The target is a MerR family transcriptional regulator from Nocardiopsis, possibly just one domain of it. The site is a mostly helical surface where nonpolar side chains lie beside several charged ones.

Target sequence: MTAAERLRPRTVRRGRDLLTTREVADLLRVRPVTVALWAQAGKVPSVPTADGGVGHPRDQVLDLVARGGVLAEALSALEAVRELALSIGAETEAADIGRLIATLRP

Starting binder, a nanobody: QVQLQESGGGLVQPGGSLRLSCAASGSIDSDDYVGWYRQAPGKQREPVAISLSERTLLYAEPVKGRFTISRDNAQNKVYLQMNSLKPEDTAVYYCWLFDPETLYVSWGQGTQVTVSS

A model of the two together, with the target as the first chain:
Amino acid sequence: MTAAERLRPRTVRRGRDLLTTREVADLLRVRPVTVALWAQAGKVPSVPTADGGVGHPRDQVLDLVARGGVLAEALSALEAVRELALSIGAETEAADIGRLIATLRP
Amino acid sequence: QVQLQESGGGLVQPGGSLRLSCAASGSIDSDDYVGWYRQAPGKQREPVAISLSERTLLYAEPVKGRFTISRDNAQNKVYLQMNSLKPEDTAVYYCWLFDPETLYVSWGQGTQVTVSS
């Protein structure tokens, strides 16, 4: 059993199910605004809906979660830069990066 | 989605120089974080030279004074000039970009740098 199988939401719908931005945010453990920003950048799958909104295909979102968490990679990279900034006494830069990290964490 | 591709790695003798290039598939904004990480065998990938903006540059202590990061916004490229290379600089070097507007991180595939006599 893979980590992705343990993370899949338990919903009753299959196939063409679309997730809301909030549901995606819960799966990725980020704020809904972050999902919207990532969708705009093409990093989170999205499609237009008939009512003019945006939906996120469930199976493609679950595949994204299964790849080990885009969020975890971003946090790890930013934390390493923050630690670099601290190690060389760049305290203002470290604080700025810390605020970005806080934006990414749920 | 910005894609990154490194080039310029290779084998060089201690004391030598190399210039790494990173080509981005899209525009690099002046406020993007861009830079270089490296991963030596058996070690974690670590930041080496990071440009937080056109004016704010961070260098890891072991490379300060020897490595210089730069950007070419007209060509959507990032460079790492590596001088006075030492065997401990041997690693795979990765180009990195963080877009603070979309909060997305991009990585290149890596280029091998080997410093050996």

Numbering runs sequentially along each chain, without an antibody scheme. All structures and binding effects here are computed, not measured. Each candidate mutates the working design, the best so far, and is compared with it.

The first candidate carries Y33S, L58M, F98W and E101Y. Binder Y33 lies against target L78, I97 and L100, L58 against target L84, A85 and I88, and F98 against target L78 and L100, while E101 has no lasting contact. The prediction is a large loss in affinity. No reliable binding pose emerges. Three nonpolar contact residues change together, so none can be blamed alone.

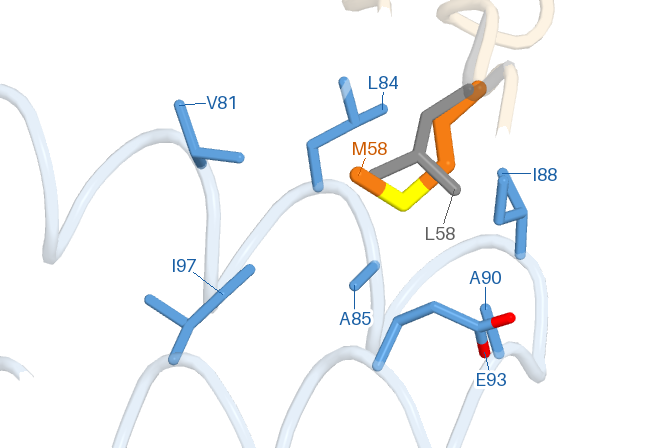
L58M, overlaid on the working design's pose, near target L84, A85 and I88, with the old side chain gray, the new one orange and target residues blue. Dashes in these pictures mark polar contacts in a single prediction; some don't hold up in repeat predictions, and the text doesn't count them.

Next come Y33L, L52I, L58F and Y59A. Besides Y33 and L58, these replace L52, which touches target E93 and I97, and Y59, which grazes target L84 and I88. The modelled complex forms much less readily, and its geometry is uncertain. All the replacements are nonpolar, so shape may matter as well as hydrophobicity.

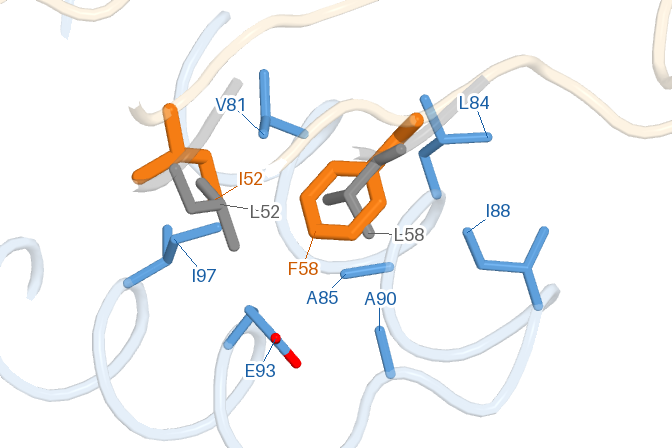
L58F and L52I near target L84, I88, E93 and I97.

L58F returns with F98V, T102Y and Y104P. In the binder's CDR3 loop, T102 touches target A41 and hydrogen-bonds through its backbone to target W38, while Y104 rests against target K43. For predicted binding, the set is strongly detrimental. With no dependable pose, the cause stays open, though valine shortens the reach of position 98 and proline constrains the loop.

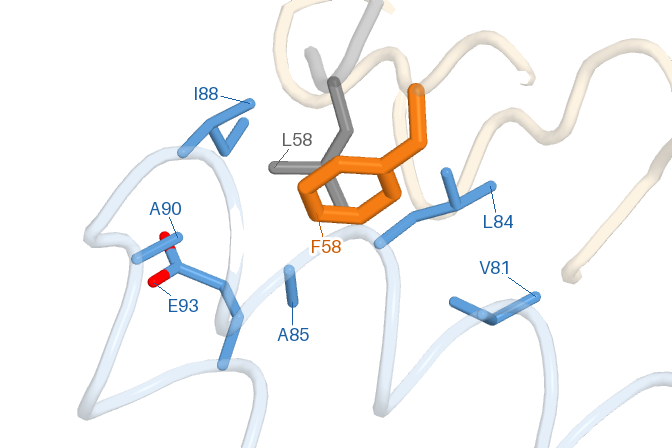
L58F near target L84, A85 and I88.

Another candidate combines I50V, L52I, L103N and Y104F. Binder I50 touches target V81, and L103 touches target W38 and L104; L52 meets target E93 and I97, and Y104 target K43. These mutations roughly spare predicted affinity, so the working design stays. V50 keeps V81, I52 loses I97, N103 loses W38, and F104 moves to target V70. Binder F98 adds target A74. These positions seem tolerant, although gains could mask losses.

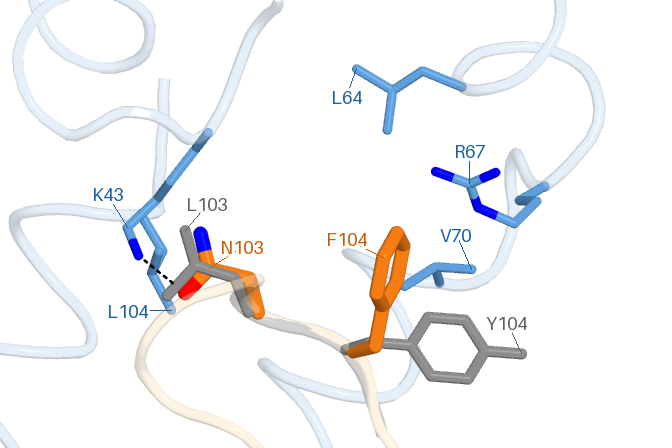
L103N and Y104F, with the old binder overlaid on the new pose, near target K43, V70 and L104.

L52N, L58W, T102A and Y104W alter the contacts with target I97, the L84 patch, W38 and K43, respectively. This variant shows a large computed loss in affinity and cannot be placed reliably. Tryptophan may crowd the L84 patch, or asparagine may suit I97 poorly, but neither is tested alone.

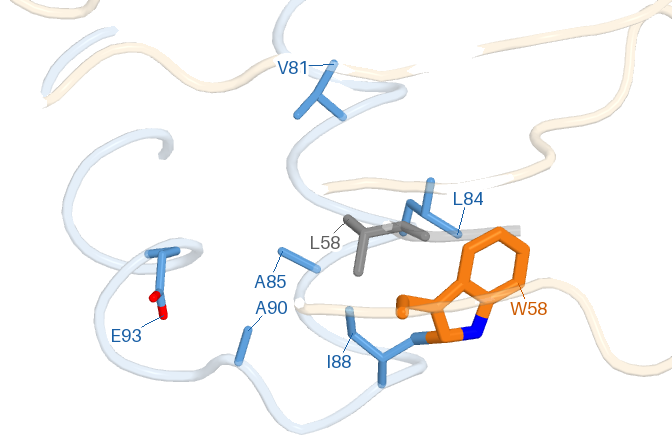
L58W near target L84, A85 and I88.

Y104N alone replaces the binder ring beside target K43 with a small amide. The complex is predicted to form about as readily, and the mutation is not kept. N104 only brushes target V70, while binder F98 picks up target A74. The ring's contact with K43 appears dispensable.

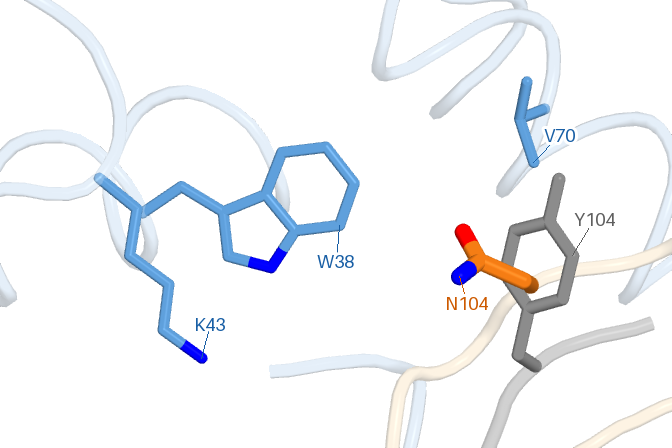
Y104N near target W38, K43 and V70.

Y104L puts a branched, nonpolar side chain in place of that same tyrosine by target K43. As far as modelled binding goes, it is neutral and is left behind. The leucine settles against target W38, apparently exchanging one modest contact for another.

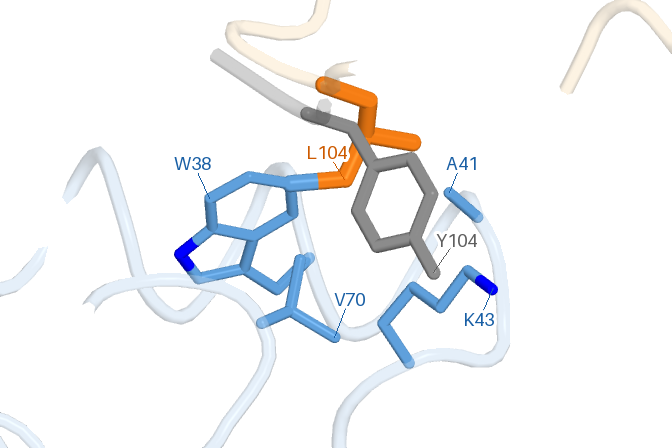
Y104L near target W38, A41, K43 and V70.

I50F, F98D, E101D and L103I follow. I50 meets target V81, F98 target L78 and L100, and L103 target W38 and L104; E101 has no steady partner. The mutations severely compromise predicted affinity, leaving no trustworthy pose. Burying aspartate between leucines would cost it its hydration, making F98D a plausible culprit, but the bulkier F50 could also interfere.

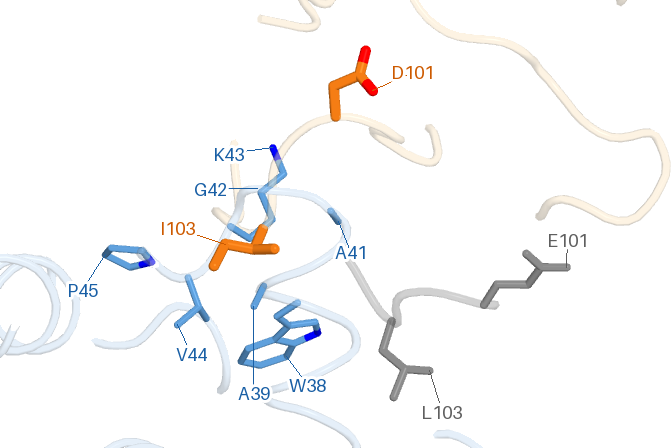
L103I and E101D, overlaid on the working design's pose, near target W38, A41 and K43.

The next set is Y33D, I50V, Y59W and L103V. The original residues touch, in order, the target's L78 patch, V81, the edge of L84 and I88, and W38 with L104. The calculation gives a loss in affinity. D33 only skims L78 and V103 loses W38, while V50 and W59 preserve their contacts. The earlier neutral candidate also had V50 and lost W38, so suspicion falls on position 33.

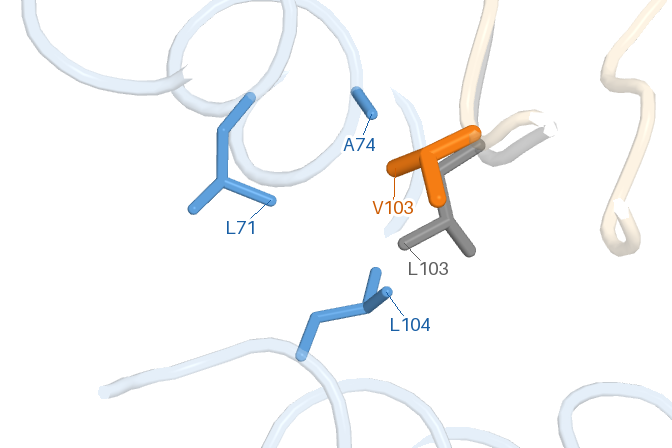
L103V, with the old binder overlaid on the new pose, near target L71, A74 and L104.

Y33E, I50T, L58F and F98L all change residues that face the target's nonpolar stretch from L78 to L100. The complex is expected to form far less readily, and no clear pose appears. Two aromatic rings are lost and a charge arrives, any of which could disrupt packing.

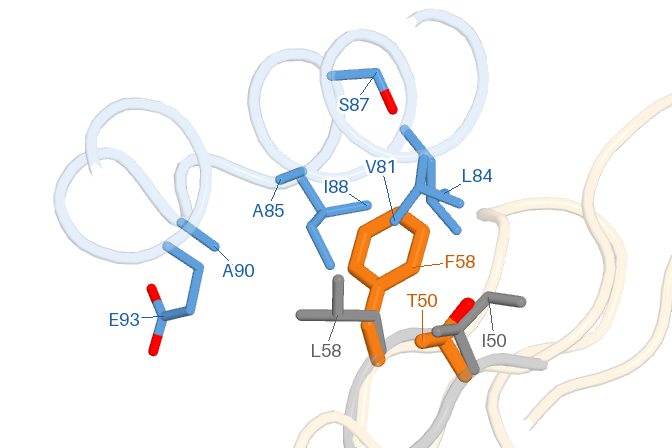
L58F and I50T, overlaid on the working design's pose, near target V81, L84 and I88.

L57I changes a binder CDR2 residue with no persistent target contact. For predicted binding it is neutral, and it is not adopted. Isoleucine makes no steady contact either, which probably explains the indifference.

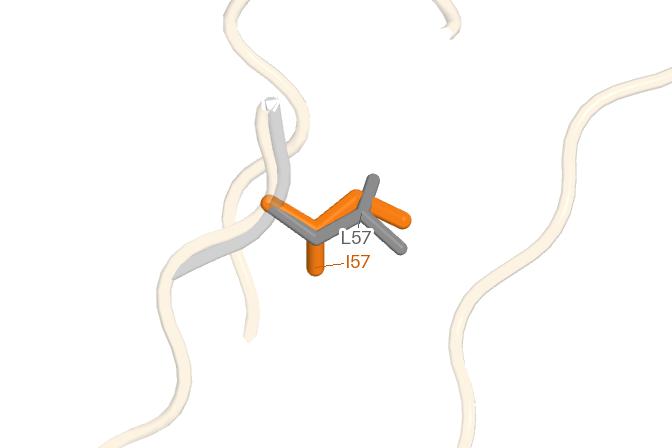
L57I, with the old binder overlaid on the new pose and no target residue close enough to draw.

Y104F, now alone, removes the hydroxyl from the binder tyrosine beside target K43. The mutation spares computed affinity, leaving the working design unchanged. The ring again shifts to target V70, suggesting that this position has interchangeable places to rest.

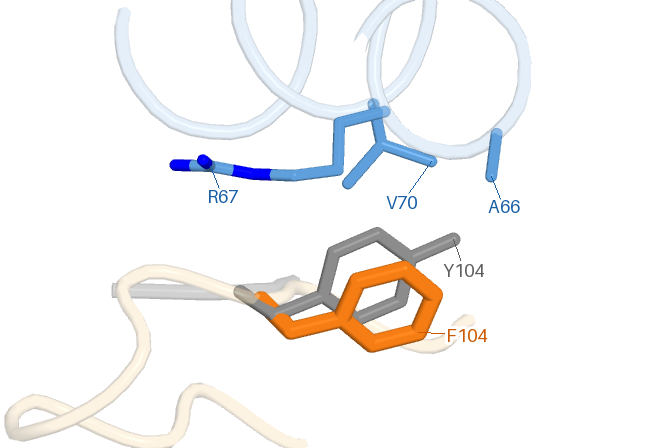
Y104F, with the old binder overlaid on the new pose, near target A66, R67 and V70.

Y33F, L52W, T56S and Y104W come together. Y33 covers target L78, I97 and L100, L52 meets E93 and I97, T56 touches E93, and Y104 touches K43. The modelled result is a loss in affinity. F33 and W52 retain their partners and W104 adds target V70, but S56 has no steady contact. Binder L58 trades target I88 for E93, and F98 gains target A74. Bulky W52 may displace its neighbours, though the contacts single out no cause.

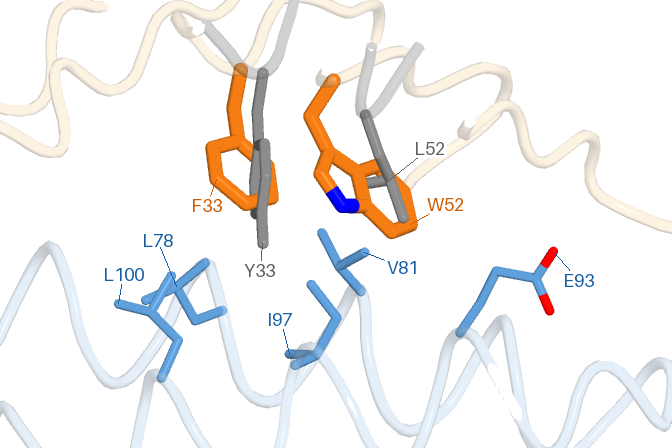
Y33F and L52W near target L78, E93, I97 and L100.

Y33R alone puts a positive charge where the binder's ring covers target L78, I97 and L100. The predicted complex forms less readily. Arginine loses L78 and only brushes the other two. Its flexible, charged side chain is probably a poor substitute for a broad ring on this greasy patch.

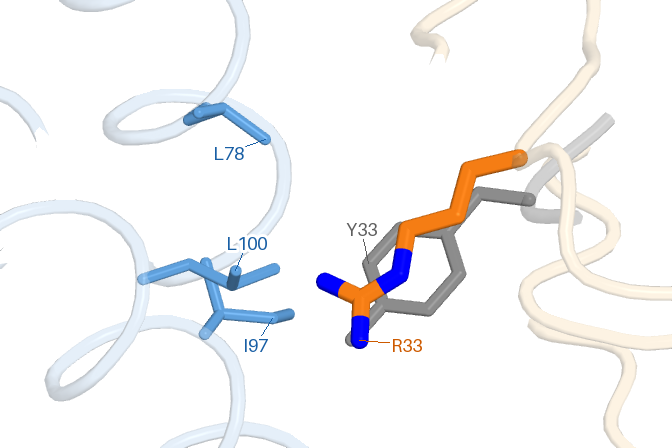
Y33R near target L78, I97 and L100.

Y33E brings the opposite charge to the same three target residues. For computed binding, it is strongly detrimental. Glutamate makes only glancing contact with L78 and L100. Since both charges do harm, lost nonpolar packing is the likely shared cause. Arginine's longer hydrocarbon stem may soften its penalty.

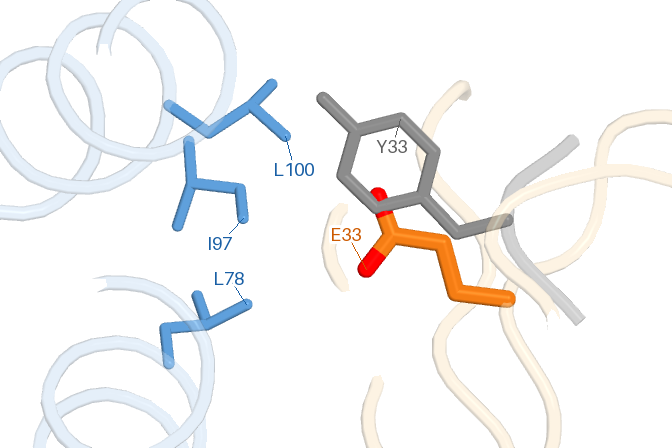
Y33E near target L78, I97 and L100.

Y104V shortens the binder side chain lying against target K43. The mutation leaves predicted affinity about the same and is set aside. Valine hardly reaches K43. With asparagine, leucine and phenylalanine also neutral, this position seems to contribute little.

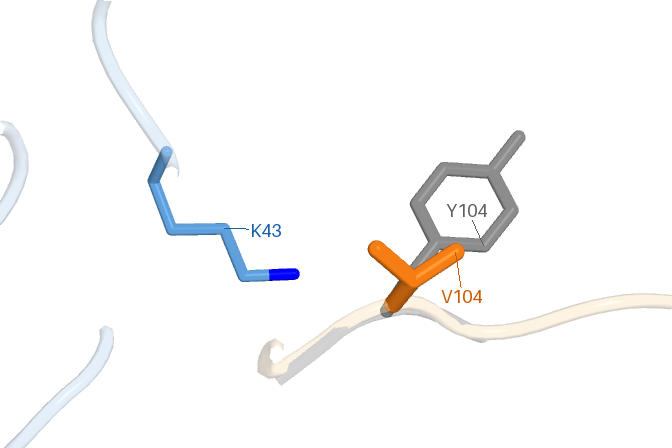
Y104V, with the old binder overlaid on the new pose, near target K43.

V105N replaces a binder CDR3 valine that touches target A74. This variant shows a predicted gain in affinity and becomes the working design. Asparagine still touches A74, so the contacts do not explain the gain. A polar amide may be more comfortable beside the target's charged E73.

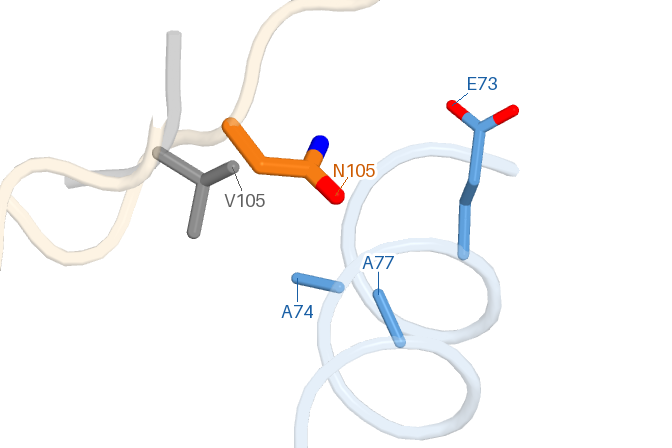
V105N near target E73, A74 and A77.

D29S, E54N, T56S and L103P are added on top of V105N. Binder D29 and E54 lack steady contacts, T56 touches target E93, and L103 now touches target T34, W38 and L104. The modelled complex forms more readily, and all four are kept. S56 hydrogen-bonds to E93, N54 grazes target D96, P103 keeps W38 and L104 but not T34, and S29 remains without a partner. Binder Y37 gains target V81, and L58 gains E93. Removing negative charge near the acidic E93 and D96 may help, as may stiffening CDR3 with proline. No mutation is isolated, and S56 made no such bond in its earlier setting.

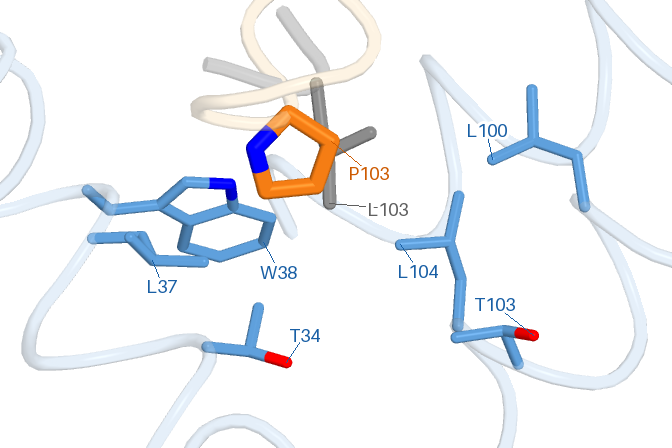
L103P near target T34, W38 and L104.

The best design overall carries D29S, E54N, T56S, L103P and V105N. It is predicted to bind far better than the start, with a confidently modelled interface.

Final sequence: QVQLQESGGGLVQPGGSLRLSCAASGSISSDDYVGWYRQAPGKQREPVAISLSNRSLLYAEPVKGRFTISRDNAQNKVYLQMNSLKPEDTAVYYCWLFDPETPYNSWGQGTQVTVSS

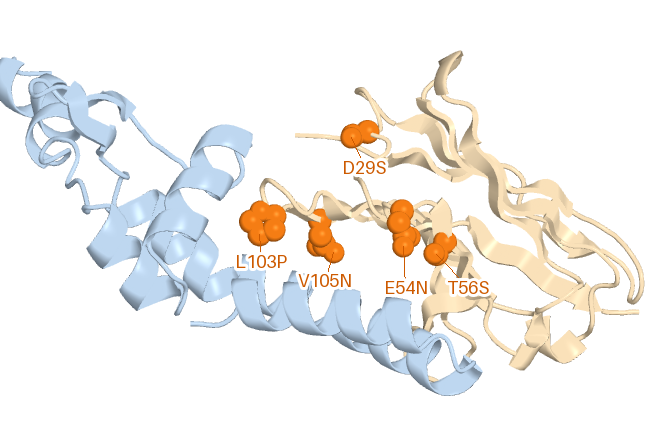
The final complex, with the target pale blue, the binder pale orange and side chains that differ from the start as orange spheres.

The predictions favor a binder that covers the target's nonpolar helical face. Binder Y33 and F98 lay aromatic rings over target L78 and L100. W96, I50 and P47 surround target V81, L52 meets target I97, and L58 covers target L84, A85 and I88. The evidence is clearest at position 33, where charge should be avoided. Keeping L58 and F98 is prudent, since every candidate changing either fares much worse, though always alongside other mutations.

At the edges, the predictions favor polar partners for the target's glutamates. In the final model, binder S56 hydrogen-bonds to target E93, while target E73 takes hydrogen bonds from binder N105 and W107 and forms a salt bridge with R45. Binder Y37 hydrogen-bonds to the backbone of target A77, and a compact P103 fits against target W38 and L104. The substitutions tried singly at binder positions 57 and 104 offer little predicted benefit.